Mutational analysis of a nanobody against a GyrI-like protein

Target, a GyrI-like domain-containing protein from Motilibacter: MPEIVHRVETAYVGLSRVVRVDSFAEIADQLPPLISWLQEQGVEPADAPFLRYLTFFEDGRIHVEAGVPVDVPVDVGDTPYSCGALPAGRYVAEVHVGSFEGLADATARALEWGSEQGLAWDRDAAPGQESWGCRLEAYEADPLREPDPSRWRTRVLLRLAQPPQAR

Starting nanobody: QVQLVETGGGLVQAGGSLRLSCAASGNTALIIVVGWFRQAPGKQRELVAAIITAGVKVYADSVKGRFTISRDNTKGSVYLQMNSLKPEDTAVYYCAAERGLFGRGGFRYWGRGTQVTVSS

Here is the predicted structure of the unmutated complex.
């Protein structure tokens, strides 16, 4: 069942790409190399690795980031990686238990639930594109260590709009 | 491995409709993209429609508004509803899937294809 959660700002190391549906694996497959690289730097993931969906373009391109949360500073040097932060605030959270085939339905449930609650998303729809402040799939189980897909947990996180702040 | 089997092709008059089905079996748990491609004689294979894990559906410009991709997770099936068919939609239609994440990606699985022929 979807719920509203409060999250603190979360630092991460990541890599982003603009991909099409037929090249989606090019970004989706970057999580294991990134985790391995961090381990070589002596850094363990601070939380579940994720895909962050930044922008959906009307022409079928998708700006996606593969990222790993960290709780220490990381020098990315000459690598293609960069440092970023997941914004603090309120999120709608939905936990999907099972194979990746069910994630699309889990995301749809979270979106529908939030709309039914009258919640506003941290989302900006412009001509030809839709951008999200923070829209995540966080993979809480490692399929290489948990071979039974019925035991996998994936958290869908959808940031809610922040009210305007007084000066 | 993943096996994909297409059904529902055939001959149809222009303006008509067909519904294609794709049944997936085998090691399907890591599928991150599933969709439909088509190839007409003498042409390169092109993407028709696909669904990714985020639930986003993508369509080729030539089919937007006429074709709808959908998924029945209880049956493990993917469908392509094709309406307002035109002769230029004539092609072999292939179901395709990609597996990914956590070092299992890079493979693209294909069905054998189903013929769709649209007569004028």
């Amino acid at each position: 069942m979807p719920e509203i959660v409060h999250r603190v700002e979360t630092a991460y190391v990541g890599l982003s790409r603009v991909v099409r549906v037929d090249s989606f694996a090019e970004i989706a497959d970057q999580l294991p190399p990134l985790i391995s690289w961090l381990q070589e730097q002596g850094v363990e993931p601070a939380d579940a690795p994720f895909l962050r969906y930044l922008t959906f373009f009307e022409d079928g391109r998708i700006h996606v980031e593969a990222g790993v949360p960290v709780d220490v500073p990381v020098d990315v040097g000459d690598t293609p990686y960069s440092c970023g932060a997941l914004p603090a605030g309120r999120y709608v959270a939905e936990v999907h238990v099972g194979s990746f085939e069910g994630l699309a339905d889990a995301t749809a449930r979270a979106l529908e639930w939030g709309s039914e609650q009258g919640l506003a998303w941290d989302r900006d729809a412009a001509p030809g594109q839709e951008s999200w402040g923070c829209r995540l799939e966080a993979y809480e189980a490692d399929p290489l260590r948990e071979p039974d897909p019925s035991r996998w947990r994936t958290r869908v996180l959808l940031r809610l709009a922040q009210p305007p702040q007084a000066r | 491995q993943v096996q994909l089997v297409e059904t529902g092709g055939g001959l149809v008059q222009a303006g008509g409709s067909l519904r294609l089905s794709c049944a997936a079996s085998g090691n399907t748990a890591l599928i991150i993209v599933v969709g439909w491609f088509r190839q007409a004689p003498g042409k390169q294979r092109e993407l028709v429609a696909a669904i990714i894990t985020a639930g986003v559906k993508v369509y080729a410009d030539s089919v937007k508004g006429r074709f709808t991709i959908s998924r029945d997770n209880t049956k493990g099936s993917v469908y392509l509803q094709m309406n307002s068919l035109k002769p230029e939609d004539t092609a072999v239609y292939y179901c395709a899937a990609e597996r990914g994440l956590f070092g299992r990606g890079g493979f693209r699985y294909w069905g054998r294809g189903t013929q769709v022929t649209v007569s004028s």

The site comprised the target's helical segments Phe24–Ile35 and Phe100–Thr107, strand residues including Tyr53, Phe56, Glu137 and Tyr139, and loop residues including Val21, Pro143 and Trp152. All structures and binding outcomes below came from computation, not measurement. Numbering is sequential along each chain rather than by an antibody scheme. Mutations always refer to the nanobody, and each variant was built from, and compared with, the best design up to that point, called the current lead.

Phe102→Trp altered a CDR3 residue that lay against target Phe100, Tyr139 and Pro143. The variant was predicted to outperform the starting design and became the current lead. Tryptophan kept those contacts and also reached target Pro32, Ile35 and Pro49, suggesting that the larger ring filled this hydrophobic patch more completely.

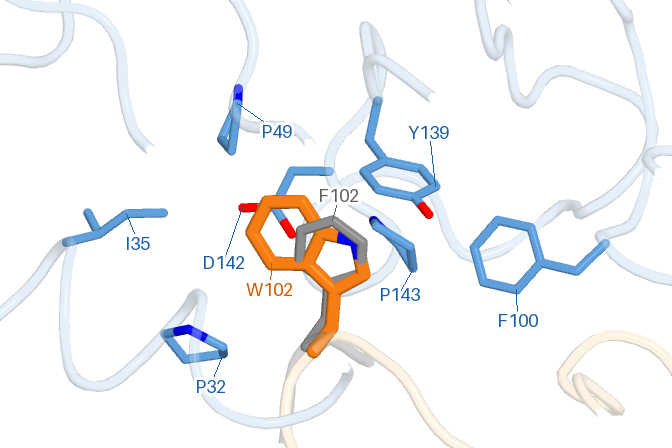
Phe102→Trp, with the old side chain gray, the new one orange and target residues, including Pro32, Ile35, Phe100 and Tyr139, blue. Only one of the repeated predictions is pictured each time, with dashes for its possible hydrogen bonds; the description keeps to bonds found in a majority of the models.

In Leu30→Met + Gly55→Phe + Tyr59→Lys, CDR1 Leu30 had rested on target Phe100 and Trp152. In CDR2, Gly55 had grazed target Ala104 and Tyr59 had no consistent partner. Of the two designs, the current lead was the better predicted binder by far. The variant could not be placed reliably. A ring may not fit where glycine sat, although no mutation was isolated.

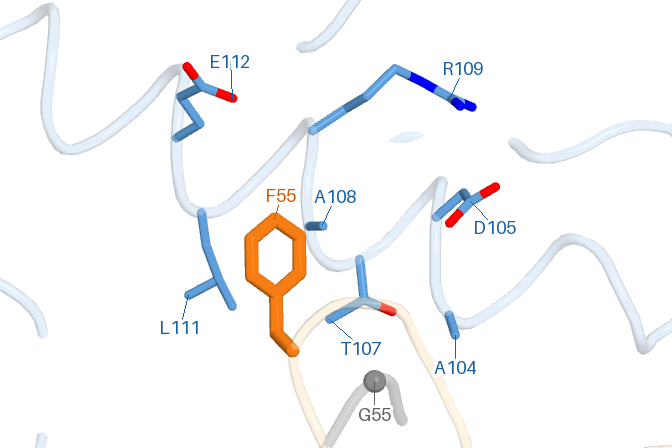
Gly55→Phe, overlaid on the earlier pose, near target Ala104, Asp105 and Thr107.

Val58→Tyr + Leu101→Pro changed a CDR2 contact with target Gly60 and a CDR3 residue that met target Ala28, Leu51, Phe100 and Tyr139 while hydrogen bonding through its backbone to target Asp29. In the model, the pair appeared to impair binding severely. No dependable complex emerged to show why.

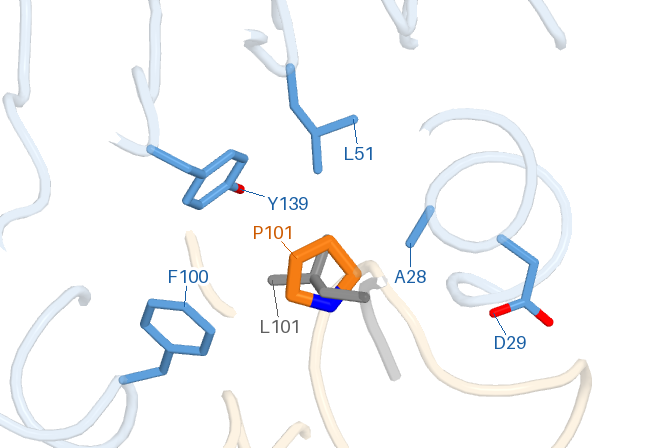
Leu101→Pro beside target Ala28, Asp29, Leu51, Phe100 and Tyr139.

Ala54→Lys + Arg104→Tyr involved a CDR2 alanine that sat against target Tyr53, its backbone bonded to target Arg135 and Glu137, and a CDR3 arginine that only brushed target Asp29, Pro143 and Leu144. Introducing them produced a steep decline in predicted binding. The pose was uncertain, but a long, charged lysine plausibly fitted poorly in the alanine's close quarters.

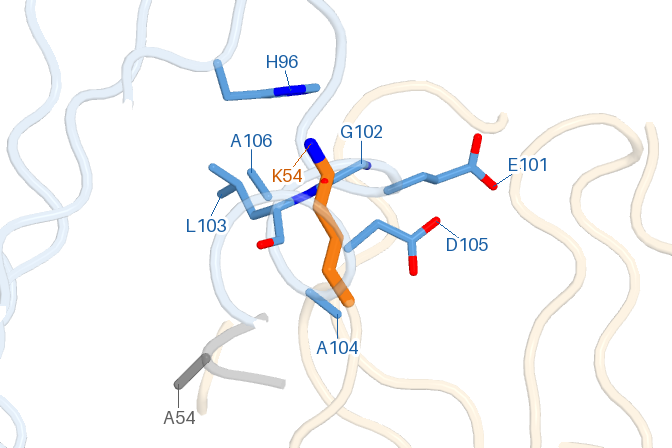
Ala54→Lys, overlaid on the earlier pose, near target Glu101, Leu103, Ala104 and Asp105.

Ala29→Ser + Trp102→Phe combined a change in CDR1, where alanine touched target Pro149 and Trp152 and paired backbones with target Phe100, with removal of the tryptophan from its hydrophobic patch. Computed affinity was lowered relative to the current lead. Serine kept the alanine's contacts, whereas phenylalanine gained target Leu144 but lost Ile35 and Pro49. Given the first variant, the smaller ring was the likelier cause.

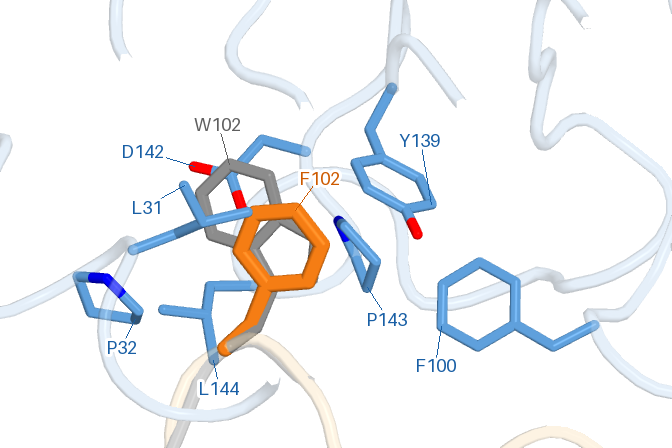
Trp102→Phe among target Pro32, Phe100, Tyr139, Pro143 and Leu144.

Val58→Thr placed a hydroxyl on the side chain that contacted target Gly60. There was reason to expect much weaker binding from this variant. The model found no convincing arrangement for it. Nonpolar surface may matter here, but so modest a contact did not account for so large an effect.

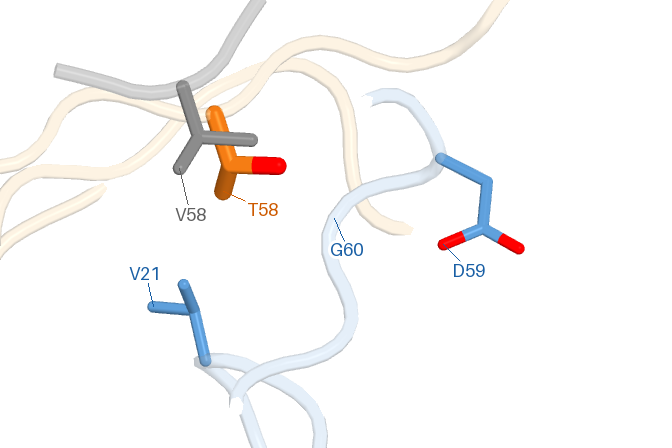
Val58→Thr near target Val21, Asp59 and Gly60.

Val56→Tyr + Val58→Tyr + Leu101→Pro repeated an earlier pair and added a mutation at CDR2 Val56, which lay on target Phe56. This variant was predicted to outperform the current lead, and all three mutations were carried forward. Tyr56 contacted target Val21, Phe56 and Ile62 and hydrogen bonded to the backbone of target Phe57 and Gly60. Tyr58 covered target Val21, Asp59 and Gly60. Pro101 lost the bond to target Asp29 and exchanged Leu51 for Leu31, keeping Ala28, Phe100 and Tyr139. Because the pair had fared badly without it, Tyr56 made the difference in this background, probably by supplying both ring packing and a polar anchor.

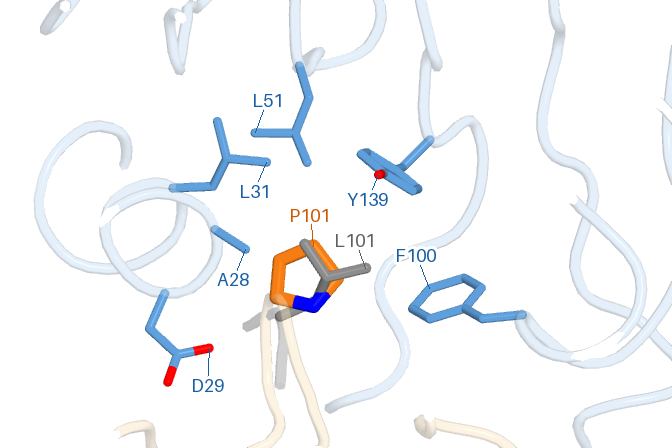
Leu101→Pro with target Ala28, Leu31, Phe100 and Tyr139.

Thr28→Ile + Leu30→Asn + Pro101→Tyr replaced a CDR1 threonine bonded to target Glu101, the leucine now touching target Phe100, Pro143 and Trp152, and the new proline. The current lead was by a wide margin the better modelled binder. With no trustworthy pose, the cause was unresolved, although a polar asparagine would be a poor match for those rings.

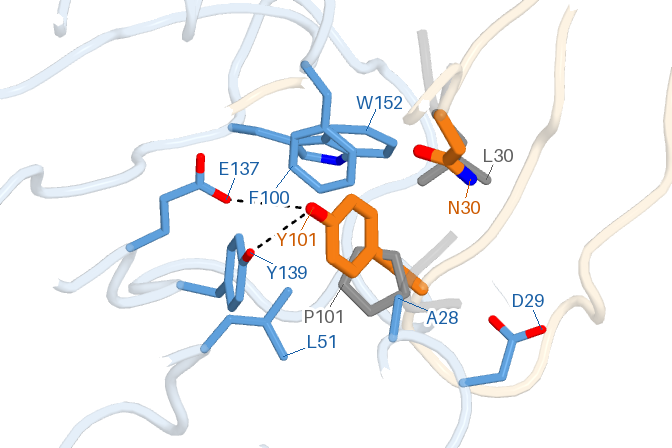
Pro101→Tyr and Leu30→Asn near target Ala28, Phe100, Tyr139 and Trp152.

Gly100→Glu added a side chain at a CDR3 position that had only skimmed target Asp29 and Phe100. The mutation appeared to impair modelled binding greatly. Glutamate packed against target Phe100, but nanobody Thr53 lost its hydrogen bond to target Tyr53, and nanobody Pro101 left target Leu31. A negative charge near the target's Asp29, or loss of glycine's backbone freedom, may have disturbed the loop.

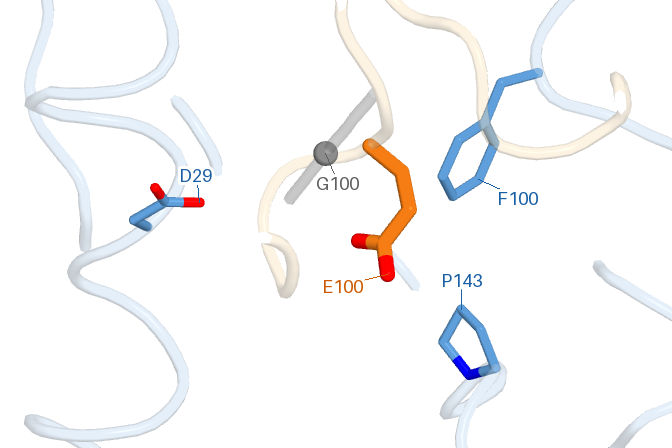
Gly100→Glu beside target Asp29, Phe100 and Pro143.

Gly55→Leu + Tyr59→Ile altered CDR2 residues in marginal contact with target Ala104 and Glu58, respectively. The result was a large drop in predicted binding. No reliable pose was obtained. The glycine may have been needed for the shape of the loop, but Tyr59 had again changed alongside it.

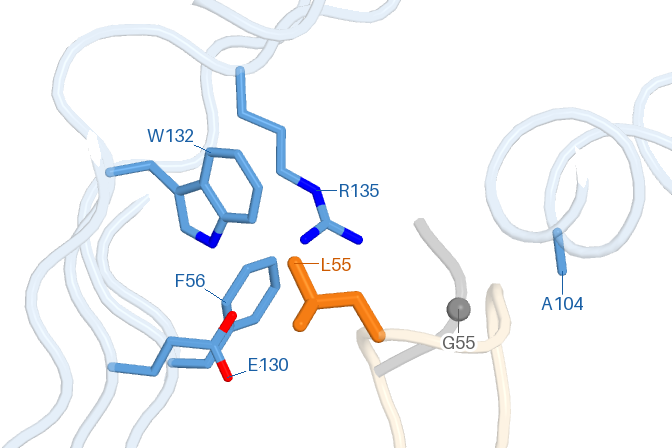
Gly55→Leu, overlaid on the earlier pose, near target Phe56, Ala104, Trp132 and Arg135.

Tyr58→Trp enlarged the ring lying over target Val21, Asp59 and Gly60. Relative to the current lead, predicted affinity was lowered. Tryptophan kept these contacts and added a hydrogen bond to the backbone of target Glu58, while nanobody Ala54 lost target Phe56 and nanobody Ile51 gained target Ala104. The extra bulk may have shifted CDR2, though the contacts offered no clear explanation.

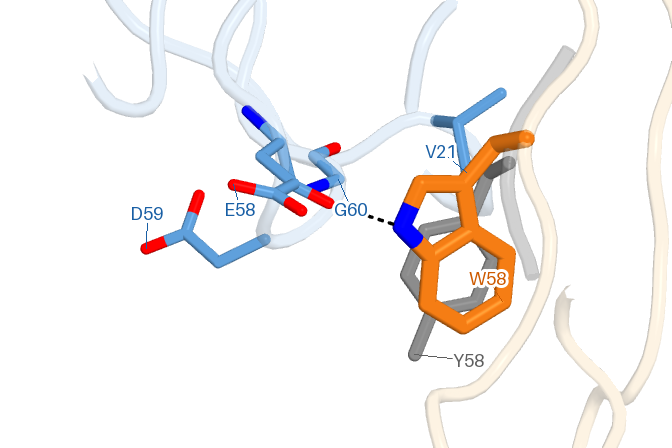
Tyr58→Trp against target Val21, Glu58, Asp59 and Gly60.

Thr28→Ile + Leu30→Phe changed the CDR1 residues that bonded to target Glu101 and packed against target Phe100, Pro143 and Trp152. Binding was expected to be about as strong as before, and the current lead was retained. Isoleucine gave up the hydrogen bond, and phenylalanine kept the leucine's partners. Either both mutations were nearly neutral or their effects cancelled.

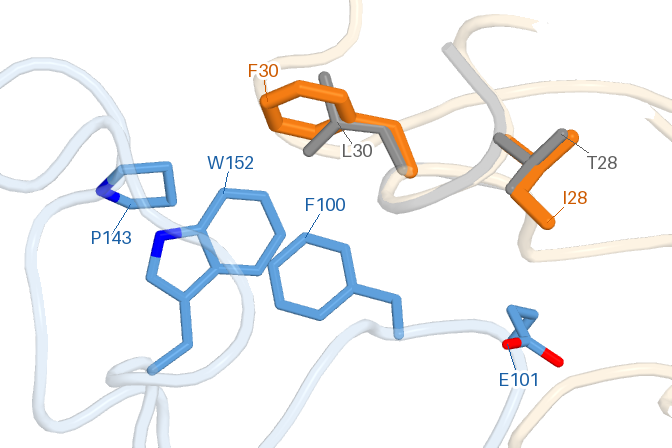
Leu30→Phe and Thr28→Ile with target Phe100, Glu101, Pro143 and Trp152.

Leu30→Val + Trp102→Glu changed two residues that shared target Phe100 and Pro143, with the tryptophan also touching target Pro32, Pro49, Tyr139 and Leu144. The variant was predicted to underperform the current lead badly. Valine reached only target Trp152, and Glu102 made just a backbone hydrogen bond to target Asp29. Shortening one side chain and charging the other probably left the hydrophobic patch uncovered.

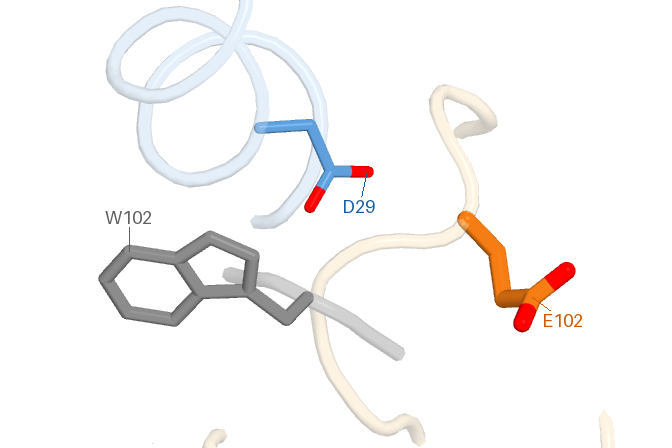
Trp102→Glu near target Asp29, with the earlier nanobody overlaid on the new pose.

Ala54→Gly + Gly103→Ser + Gly105→His removed the methyl group resting on target Tyr53 and Phe56 and replaced two CDR3 glycines. Gly103 had been in slight contact with target Asp29, and Gly105 had bonded to it through the backbone. The current lead was much the better predicted binder. Gly54 kept its backbone bonds and added one to target Tyr53, but lost the packing. Ser103 gained a backbone bond to target Asp29, while His105 lost its own. Reduced packing or altered CDR3 geometry could have been responsible.

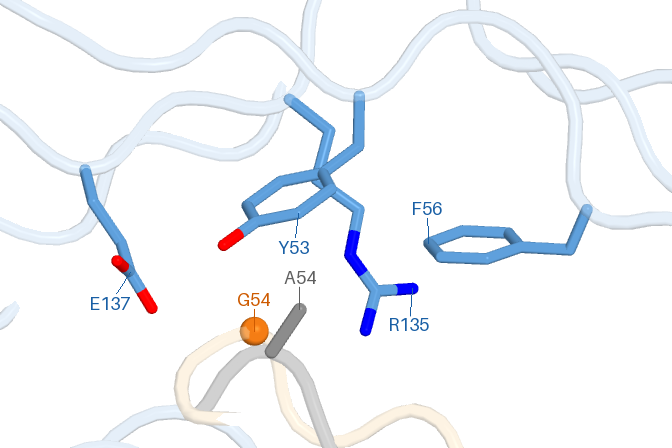
Ala54→Gly beside target Tyr53, Phe56, Arg135 and Glu137.

Leu30→Val + Pro101→Asn + Arg104→Tyr changed the leucine and proline that both met target Phe100, along with an arginine at the fringe of target Asp29. Together they appeared to impair computed binding severely. Valine again retained only target Trp152, and Tyr104 scarcely reached target Pro143. Asn101 exchanged the proline's contacts with target Ala28, Leu31, Phe100 and Tyr139 for packing and a backbone bond at target Asp29. Lost nonpolar contact around the target's Phe100 was the likely cost.

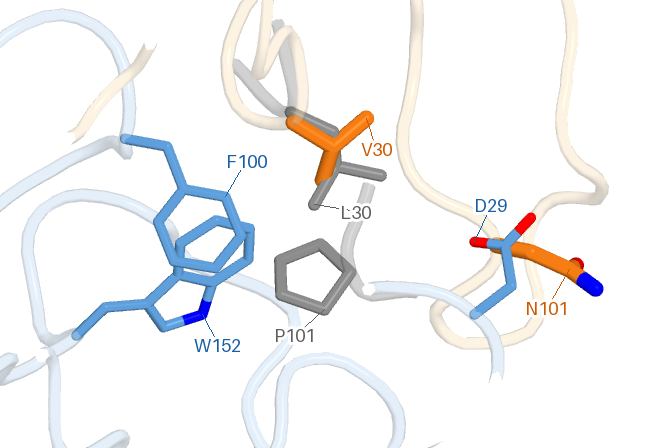
Pro101→Asn and Leu30→Val near target Asp29, Phe100 and Trp152, with the earlier nanobody overlaid on the new pose.

Val33→Leu + Gly55→Ala + Tyr59→Gln lengthened a CDR1 side chain lying on target Phe24 and replaced the CDR2 residues bordering target Ala104 and Glu58. These mutations brought a sharp fall in predicted binding. The complex was too uncertain to interpret. Crowding at position 33 was possible, but every variant that changed Gly55 and Tyr59 had fared this way.

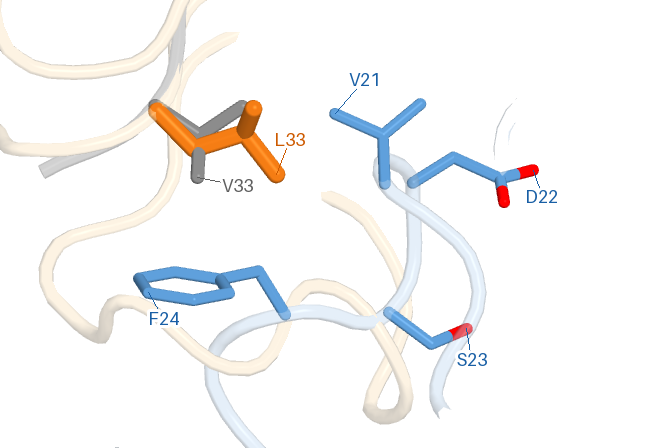
Val33→Leu, overlaid on the earlier pose, near target Val21, Asp22, Ser23 and Phe24.

Ala29→Pro + Leu30→Gln + Gly100→Phe affected the alanine paired with the backbone of target Phe100, the leucine against that residue's ring, and the CDR3 glycine close to it. Predicted affinity was greatly lowered. No credible pose was found. Proline lacks an amide hydrogen and may have broken the backbone pairing, although a polar residue at 30 or bulk at 100 could also have contributed.

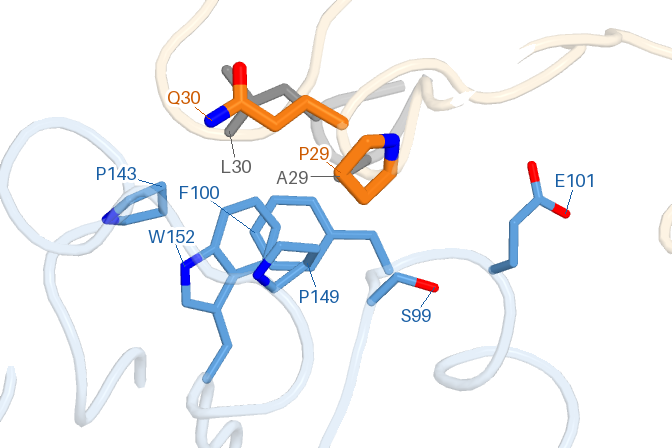
Ala29→Pro and Leu30→Gln near target Ser99, Phe100, Pro149 and Trp152.

Leu30→Phe + Val33→Ser changed the CDR1 leucine on target Phe100, Pro143 and Trp152 and the valine on target Phe24. There was reason to expect stronger binding, and the variant became the current lead. Phe30 kept the leucine's partners, while Ser33 made only glancing contact with target Val21 and Phe24. Nanobody Ile32 gained target Ala25, nanobody Glu98 gained target Ser23 and Ala25, and nanobody Thr28 lost its bond to target Glu101. The smaller serine may have let its neighbors settle closer, but neither mutation was tested alone.

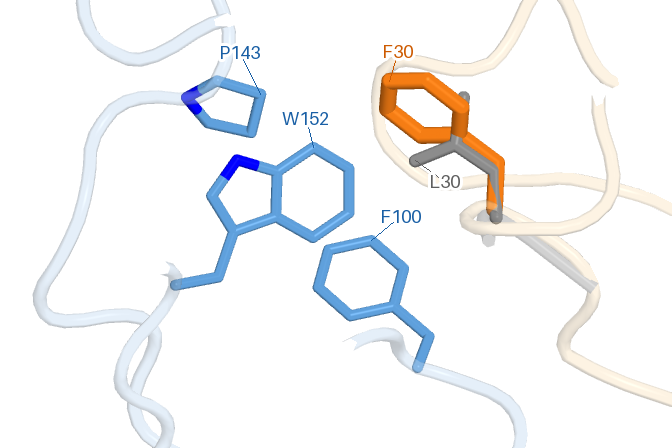
Leu30→Phe against target Phe100, Pro143 and Trp152.

This variant was the best overall, with a confidently modelled interface and far better predicted binding than the starting nanobody. It carried Leu30→Phe + Val33→Ser + Val56→Tyr + Val58→Tyr + Leu101→Pro + Phe102→Trp.

Final nanobody: QVQLVETGGGLVQAGGSLRLSCAASGNTAFIISVGWFRQAPGKQRELVAAIITAGYKYYADSVKGRFTISRDNTKGSVYLQMNSLKPEDTAVYYCAAERGPWGRGGFRYWGRGTQVTVSS

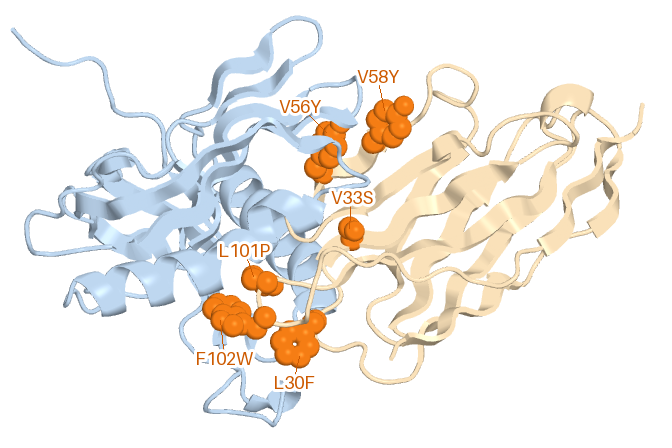
The final complex, with the target pale blue, the nanobody pale orange and side chains that differ from the start as orange spheres.

The predictions favored nonpolar coverage of the target surface around Phe100, Tyr139, Pro143 and Trp152, provided by tryptophan at nanobody position 102, leucine or phenylalanine at 30, and leucine or proline at 101. At the target's Val21, Phe56 and Gly60 they favored tyrosine at nanobody position 56, which both packed and bonded to the backbone. Tyr58 and Pro101 were favorable only in a combination that included it. The best design also kept nanobody Ala29, Thr53 and Ala54 hydrogen bonded to the target, retained a salt bridge from framework Arg71 to target Glu101, and had a small residue at 33.

Among single mutations, the predictions disfavored threonine or tryptophan at nanobody position 58 and glutamate at 100. Less certainly, because the evidence came from combinations, they argued against short or polar side chains at 30, polar ones at 101 and 102, and replacing Ala54, the Gly55 and Tyr59 pair, or the CDR3 glycines.